The target is a DUF1579 domain-containing protein from Chitinophaga lutea.

Target sequence: MAHMPMAAEWFRFIFTAYSISSHMQRNPALETLVGTWRTTGQLVADPSRQLEGTDSYEWYEGSSLLLHRIAVTMGTEPVIGLEIISYDEELRHFSMHHFDAAGRLQVSAGSFHDNAWTFTSASERGIFTFSSNAQVLSGTWEKLSDNNKWEPWLAVRLEKQ

Starting nanobody, numbered sequentially along the chain: QVQLQESGGGLVMTGGSLRLSCAVSGRTEYLQALAWFRQAPGKEREFVSGMFVVNDNTYSADSVKDRFTISRDKTKNTVYLQMNSLKPEDTAVYYCAAMGLGPPDDTEGPENFDYWGQGTQVTVSS

Modelled complex:
């Protein structure tokens, strides 16, 4: 087993031991998200309640992890989040781990098909479609209501900067 | 993945009660619903009772809603089906099933459930 030294031997052991089994190629579907987006949106039930800010996606270092930063304001309330996205070979979907400002975790699955992303957690889901020139990504979040029905609640539009 | 293992089936008299258990293991953070289905000989697999994992809200087929109750114990990763006032027409193989994250609107169709147990026989005698 690898030692825990502070020298280059520790780094060499970690890199060697995991280079084949843990080295994952970047999934090209995630490249569609890469970049900085100006975000706007509104509540479906009350369109005067508006959201605006920024969503950015970038590859984390030389890895196959996509880092998603959320920095928007809903009305006067800031909404900040950090999401780590990867492809899960066992589950055969994109796995999304979202952390809000308080450090609370929400897990979601993602899939890309027909120029659209579908994101689903246990309580929210959405389908987001790219414009023909790929400069706009837009769709509507639905949430699971108290009556166990999926109801639209937040319409969102991302414009690439 | 997710593995499901049912237990608690058996022979019971009409009017009796039985509690089925389903041990759930694996990547359970990616589930959105848990359910029980049943299949009588020569019939299609039919929905019995289900539960949303986010809020534990339950829903049941009309034929069993006053007699059967789905529940779970999160600390034991176990789903239960309490069956009361059993009738001969409840005789079937009972399956535990789990629905992965995804966008299906239909939470009762067996085609929308990704993971299945091997089933446990319930026989209700006169």
């Amino acid at each position: 087993m690898a030692h825990m030294p502070m020298a280059a031997e520790w780094f060499r052991f970690i890199f060697t031991a995991y280079s084949i089994s843990s080295h994952m190629q970047r999934n090209p579907a995630l490249e569609t998200l890469v970049g900085t987006w100006r975000t706007t949106g509104q509540l479906v039930a009350d369109p005067s309640r508006q959201l605006e800010g920024t969503d950015s996606y970038e590859w984390y270092e030389g890895s196959s992890l996509l880092l998603h930063r959320i920095a928007v304001t809903m009305g006067t309330e800031p909404v900040i989040g950090l999401e780590i996205i990867s492809y899960d070979e066992e589950l055969r979907h994109f796995s999304m781990h979202h952390f809000d400002a308080a450090g609370r975790l929400q897990v979601s699955a993602g899939s890309f098909h027909d120029n659209a992303w579908t994101f689903t957690s246990a309580s929210e889901r959405g389908i987001f479609t790219f414009s023909s020139n790929a400069q706009v990504l837009s769709g509507t979040w639905e949430k699971l209501s108290d009556n166990n029905k999926w109801e639209p609640w937040l319409a969102v539009r991302l414009e690439k900067q | 993945q997710v593995q499901l293992q049912e237990s608690g089936g058996g022979l019971v008299m009409t009017g009796g009660s039985l509690r089925l258990s389903c041990a759930v293991s694996g990547r359970t953070e990616y589930l959105q619903a848990l359910a029980w289905f049943r299949q009588a000989p020569g019939k299609e697999r039919e929905f019995v009772s289900g539960m949303f994992v986010v809020n534990d809200n339950t829903y049941s087929a009309d034929s069993v809603k006053d007699r059967f109750t789905i529940s779970r114990d999160k600390t034991k990763n176990t789903v239960y089906l309490q069956m009361n006032s059993l009738k001969p027409e409840d005789t079937a193989v009972y399956y535990c099933a789990a629905m992965g994250l995804g966008p299906p609107d239909d939470t009762e169709g067996p085609e929308n459930f990704d993971y299945w147990g091997q089933g446990t026989q319930v026989t209700v005698s006169s």

All structures and binding effects here are computed, with variants judged by a model's score for the interface rather than by measurement.

## Position 30 in CDR1

What happens when the binder takes the mutation tyrosine 30 to alanine? The variant is inferior by the score to the starting design, which remains the incumbent.

Tyr30 lies against the target's Leu91, His93, Ser95 and Val107, and also forms a hydrogen bond with Ser95. With alanine in its place, the model cannot position the binder with confidence. A methyl group can neither cover that surface nor make the bond, which suggests that tyrosine helps anchor the loop.

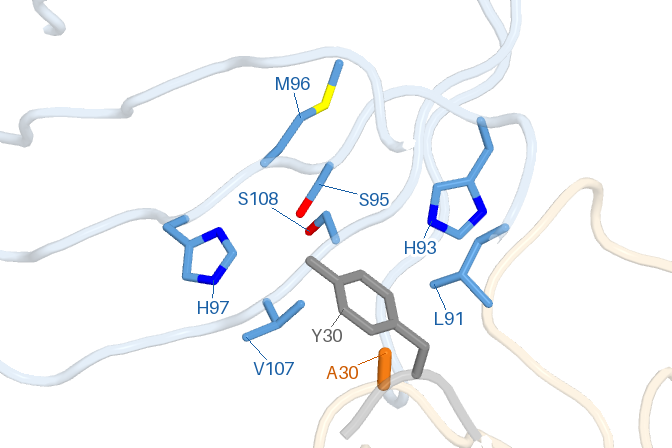
Tyrosine 30 to alanine near the target's Leu91, His93, Ser95 and Val107, with the old side chain gray, the new one orange and target residues blue. In every panel, a dashed line is a polar contact in that particular model; the description keeps to bonds found in a majority of the models.

## Position 53 in CDR2

How does the binder respond to valine 53 to isoleucine? The mutation is predicted to be harmless but brings no gain, so it is not kept.

Val53 only grazes the target's Ala122, and isoleucine makes no lasting contact with the target. The extra carbon apparently finds nothing to fill at this edge of the interface.

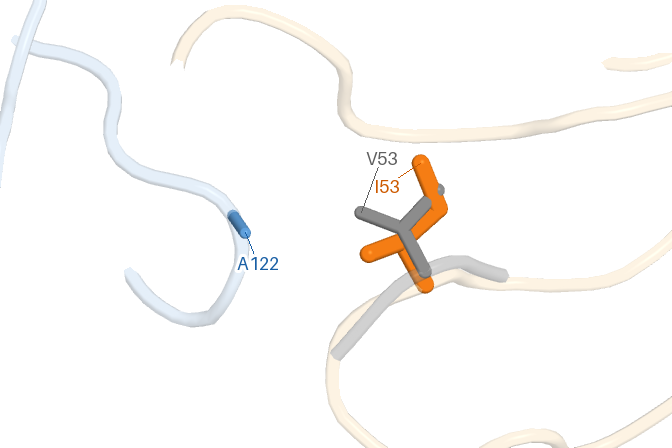
Valine 53 to isoleucine, shown with the target's Ala122.

## Position 100 in CDR3

What does glycine 100 to arginine do? It is predicted to strengthen binding, and this variant becomes the incumbent.

Gly100 has no consistent contact with the target. Arginine, with its long reach and several hydrogen-bond donors, bonds to the backbone of the target's Leu91 and to His93. Nearby, the binder's Tyr30 adds a contact with the target's Ser108. The new polar links may account for the gain in this setting, although a contact appearing in a model does not prove that the interface depends on it.

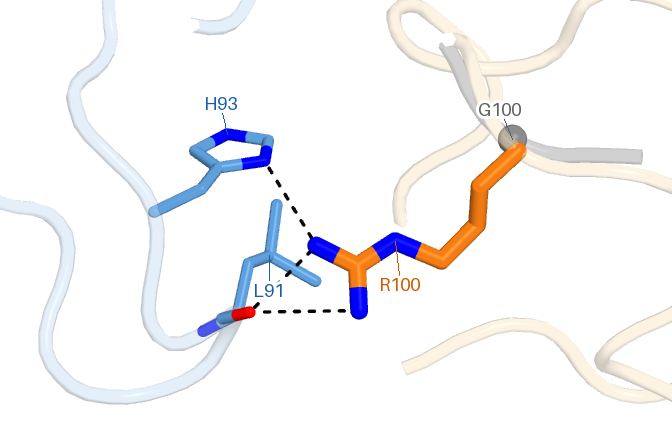
Glycine 100 to arginine, shown with the target's Leu91 and His93.

## Position 27 in CDR1

How does arginine 27 to tyrosine fare? This mutation is predicted to be harmful, and the incumbent keeps its arginine.

Arg27 forms salt bridges with the target's Asp88 and Glu90 while resting against Leu91. Tyrosine carries no positive charge and retains only a glancing contact with Leu91. The binder's Gln1 also loses a backbone hydrogen bond to Glu90, although its Pro103 picks up a contact with the target's Thr118. The likely lesson is that this acidic patch is better served by an opposite charge than by an aromatic ring.

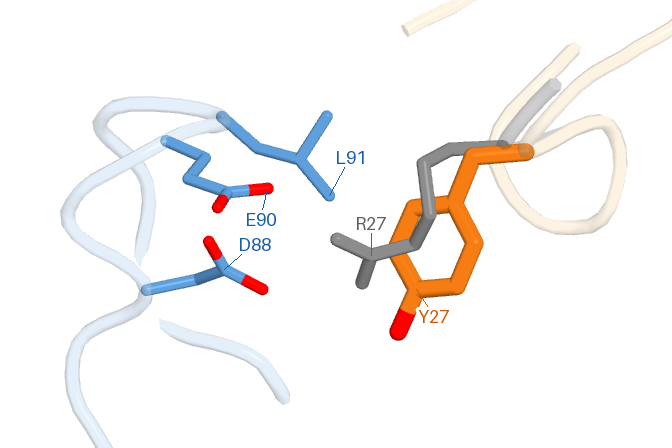
Arginine 27 to tyrosine, shown with the target's Asp88, Glu90 and Leu91.

## Position 52 in CDR2

What is the effect of phenylalanine 52 to tyrosine? The variant is about level with the incumbent by the score and does not replace it.

Both rings sit against the target's Leu144 and Asn148. Tyrosine's added hydroxyl makes no new bond to the target, so the ring that the two residues share seems to do the work.

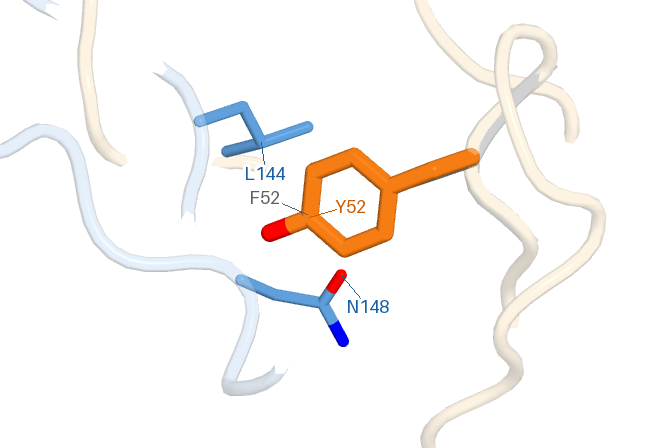
Phenylalanine 52 to tyrosine, shown with the target's Leu144 and Asn148.

## Position 103 in CDR3

Where does proline 103 to leucine leave the design? The variant is superior by the score and takes over as the incumbent.

Before the mutation, Pro103 engages the target through a backbone hydrogen bond to Arg125. Leucine keeps that bond and lays its side chain against Thr118 and Ile127, both on target strands. In CDR2, the binder's Asn55 also gains a hydrogen bond to the target's Asn148. Leucine probably helps by reaching nonpolar surface that the compact proline ring covers poorly.

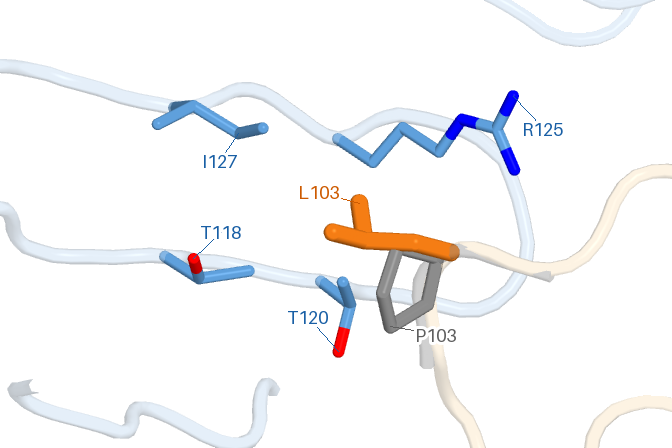
Proline 103 to leucine, shown with the target's Thr118, Thr120, Arg125 and Ile127.

## Position 52 with Leu103 in place

What does phenylalanine 52 to tyrosine do in this background? It is again predicted to be neutral, and the incumbent stands.

Tyrosine meets the target's Leu144 and Asn148 just as phenylalanine does. Two backgrounds now give the same answer, suggesting that this site accepts either ring.

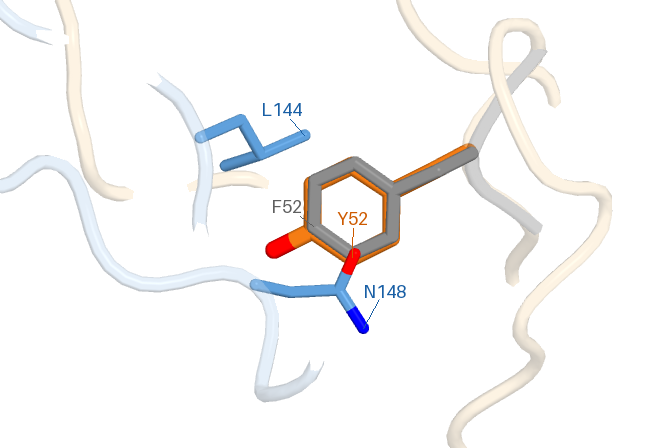
Phenylalanine 52 to tyrosine in the Leu103 background, shown with the target's Leu144 and Asn148.

## Side-chain shape at position 103

What follows from leucine 103 to valine? The mutation is predicted to weaken binding, so leucine stays.

Valine gives up the packing against the target's Thr118 and Ile127, and the backbone hydrogen bond to Arg125 dwindles to a faint touch. The binder's Asn55 loses its bond to Asn148 as well. New contacts from the binder's Gln1 and Val54, to the target's Glu90 and Ser123 respectively, do not compensate. Being hydrophobic is apparently not enough here: valine is shorter and branches next to the backbone, which may keep it from reaching the same surface.

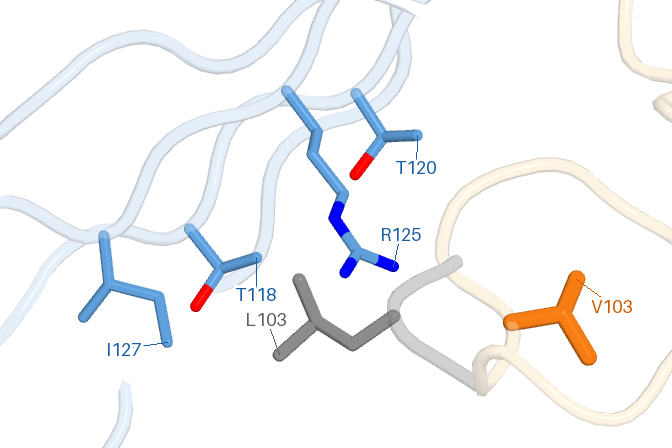
Leucine 103 to valine, shown with the target's Thr118, Thr120, Arg125 and Ile127.

## Position 115 in CDR3

How does tyrosine 115 to alanine compare with the incumbent? It is far inferior by the score and is discarded.

Tyr115 merely brushes the target's Leu91, and alanine has no stable contact, so the direct contacts do not explain a drop this large. Three interactions disappear elsewhere: those of the binder's Gln1, Tyr30 and Asn55 with the target's Glu90 backbone, Ser108 and Asn148, respectively. One possibility is that this ring, at the base of CDR3, supports the binder's own shape and so holds other residues in position.

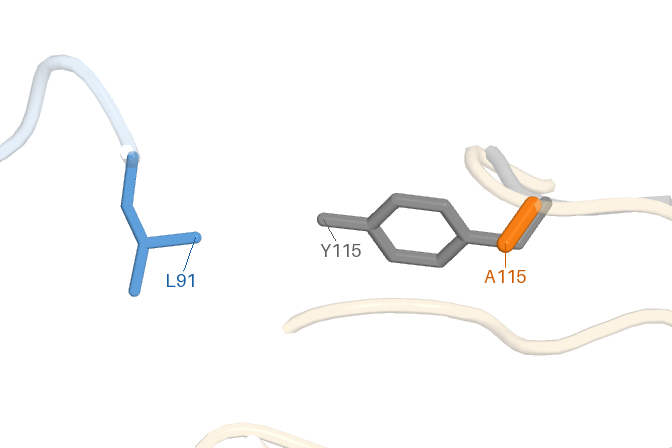
Tyrosine 115 to alanine, shown with the target's Leu91.

## Positions 52, 101 and 105

What comes of combining phenylalanine 52 to asparagine, leucine 101 to serine and aspartate 105 to tyrosine? Together they are predicted to be very harmful, and none is carried forward.

In the incumbent, Phe52 rests on the target's Leu144 and Asn148. Leu101 covers Ser108, Ala109, Thr120, Ser121 and Ala122, while Asp105 forms a salt bridge with Arg125. The variant has no reliably modelled binding orientation. It swaps two hydrophobic side chains for small polar ones and removes a negative charge. Any of these could be costly, and their effects cannot be separated.

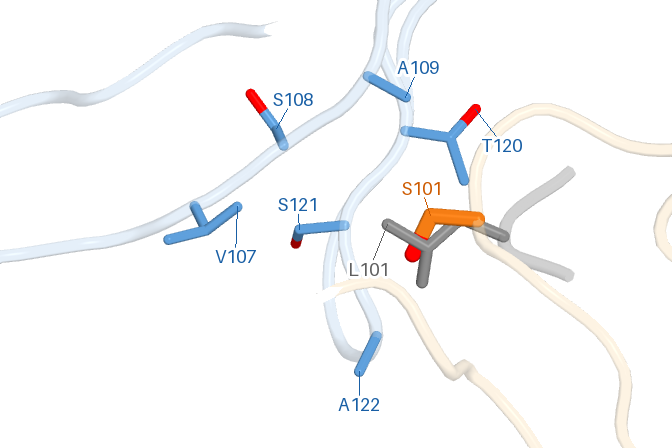
Leucine 101 to serine, shown with the target's Val107, Ser108, Ala109, Thr120, Ser121 and Ala122.

## Positions 30, 57 and 103

What results from tyrosine 30 to leucine, asparagine 57 to tyrosine and leucine 103 to isoleucine? The set is predicted to weaken binding greatly, leaving the incumbent in place.

The model cannot settle on a placement for this variant, so its new contacts are unknown. Leucine lacks the ring and hydroxyl that Tyr30 presents to the target around Ser95. A bulky tyrosine replaces Asn57, which bonds to the target's Asp146 backbone and lies against Asn148. Isoleucine at 103 branches early, like valine, and might fit Thr118 and Ile127 less well. These are all plausible costs, but no single mutation can be blamed.

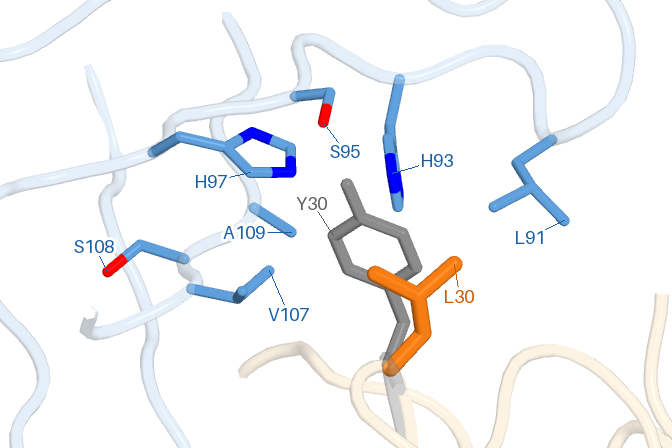
Tyrosine 30 to leucine, shown with the target's Leu91, His93, Ser95, Val107 and neighbouring residues.

## Positions 32, 52 and 104

How does the binder do with glutamine 32 to leucine, phenylalanine 52 to tyrosine and proline 104 to threonine? The combination is predicted to be helpful, and all three mutations enter the new incumbent.

In CDR1, Gln32 only skims the target's Ser121 and Trp150, whereas leucine settles against Ala122, a natural partner for a nonpolar side chain. Tyr52 keeps the contacts with Leu144 and Asn148. In CDR3, Pro104 lightly touches Arg125, and threonine lightly touches both Arg125 and Trp150. The binder's Glu29 and Leu103 also gain packing against the target's Val107 and Arg125, respectively.

Since tyrosine 52 alone was neutral twice, the other two mutations are likelier sources of the gain. Neither is tested alone, so the credit belongs to the set.

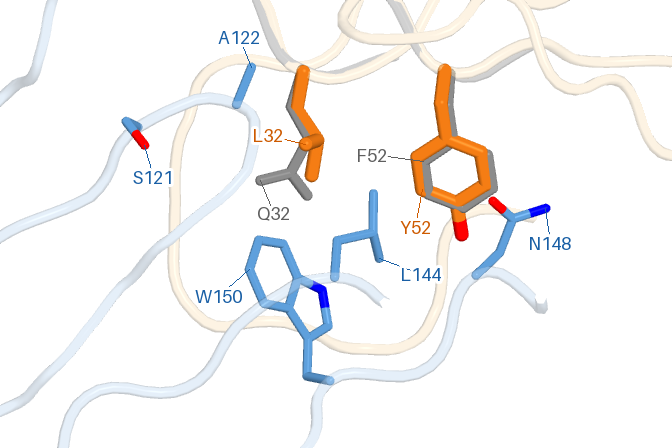
Phenylalanine 52 to tyrosine and glutamine 32 to leucine, shown with the target's Ser121, Ala122, Leu144, Asn148 and Trp150.

## Backbone and side chain at position 100

What happens with arginine 100 to proline? The score is essentially unchanged, and the incumbent retains arginine.

Proline loses the hydrogen bonds to the target's Leu91 backbone and His93 and makes no persistent contact of its own. The contacts do not explain why this costs so little. Perhaps the interface now has enough support elsewhere to do without those bonds.

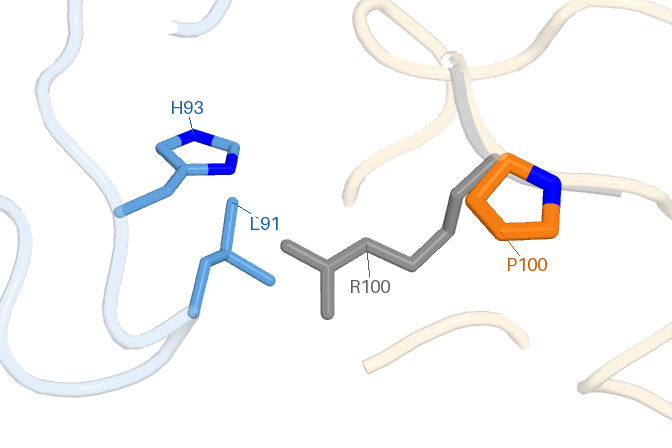
Arginine 100 to proline, shown with the target's Leu91 and His93.

## Positions 30, 52 and 103

What is the outcome of tyrosine 30 to tryptophan, tyrosine 52 to histidine and leucine 103 to lysine? By the score, this variant is much inferior to the incumbent and is set aside.

No trustworthy arrangement of the complex emerges. Tryptophan is larger than Tyr30 and lacks the hydroxyl suited to the target's Ser95. Histidine offers Leu144 a smaller, more polar ring. Lysine brings a positive charge to where Leu103 contacts Thr118, Thr120, Ile127 and the positively charged Arg125. Each could be a poor match, but the variant does not reveal which matters most.

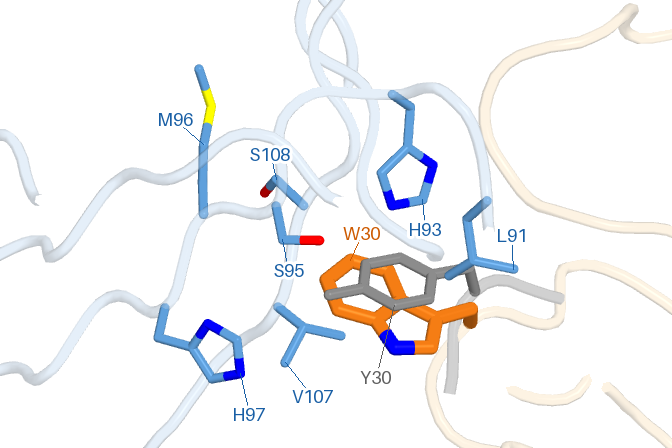
Tyrosine 30 to tryptophan, shown with the target's Leu91, His93, Ser95, Val107 and neighbouring residues.

## Ring type at position 30

What does tyrosine 30 to proline do by itself? It is predicted to weaken binding sharply and is not adopted.

Of the target residues that Tyr30 contacts, proline keeps only Val107. It loses Leu91, His93, Ser108 and Ser95, including the hydrogen bond. The binder's neighbouring Glu29 shifts from Val107 to Leu91, hinting that the loop rearranges. As with alanine, a small side chain seems unable to replace tyrosine's broad face and hydroxyl.

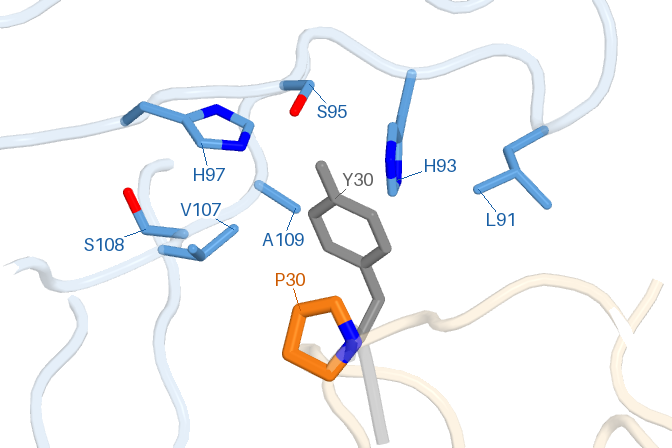
Tyrosine 30 to proline, shown with the target's Leu91, His93, Ser95, Val107 and neighbouring residues.

## The starting residue at position 100

What happens on mutating arginine 100 to glycine? The reversal is predicted to be harmless, with no gain either, so the incumbent stays.

The bonds to the target's Leu91 backbone and His93 vanish, and glycine holds no regular contact. Arginine was superior to glycine in the starting design, yet here glycine and proline both match it. The value of a mutation appears to depend on its background, and the contacts at this position do not show why.

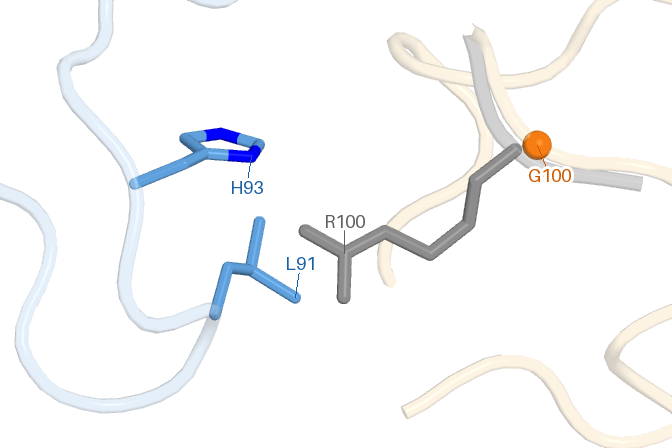
Arginine 100 to glycine, shown with the target's Leu91 and His93.

## The resulting design

The best design overall carries glutamine 32 to leucine, phenylalanine 52 to tyrosine, glycine 100 to arginine, proline 103 to leucine and proline 104 to threonine. It is far superior to the starting nanobody by the score, and its interface is modelled with confidence.

Final sequence: QVQLQESGGGLVMTGGSLRLSCAVSGRTEYLLALAWFRQAPGKEREFVSGMYVVNDNTYSADSVKDRFTISRDKTKNTVYLQMNSLKPEDTAVYYCAAMRLGLTDDTEGPENFDYWGQGTQVTVSS

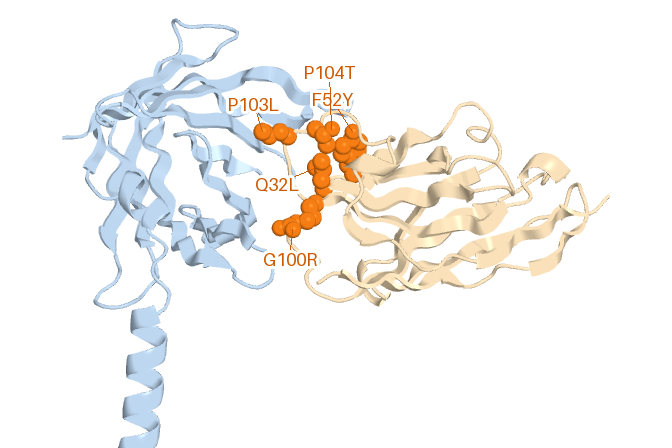
The whole final complex, with the target pale blue, the binder pale orange and the side chains that differ from the start as orange spheres.

## What this target wants

In CDR1, the predictions favor tyrosine at binder position 30, covering the target's surface from Leu91 to Ser108 and bonding to Ser95. They also favor a positive side chain at 27, facing Asp88 and Glu90. In CDR3, they favor leucine at 103, with its side chain on the target's Thr118 and Ile127 and its backbone bonded to Arg125. Tyr115 is worth keeping despite its slight contact.

In CDR2, phenylalanine and tyrosine serve equally at 52, against the target's Leu144 and Asn148. Leu32 and Thr104 are supported only as part of a set. The binder's Asn57, Leu101 and Asp105 supply hydrogen bonds, nonpolar packing and a salt bridge, respectively, though each is changed only alongside other mutations. Position 53 tolerates isoleucine, and Arg100 helps early but appears dispensable in the final design.

The predictions argue against small residues at 30 or 115, losing the charge at 27, and shortening 103 to valine. They also warn against replacing several established contacts at once.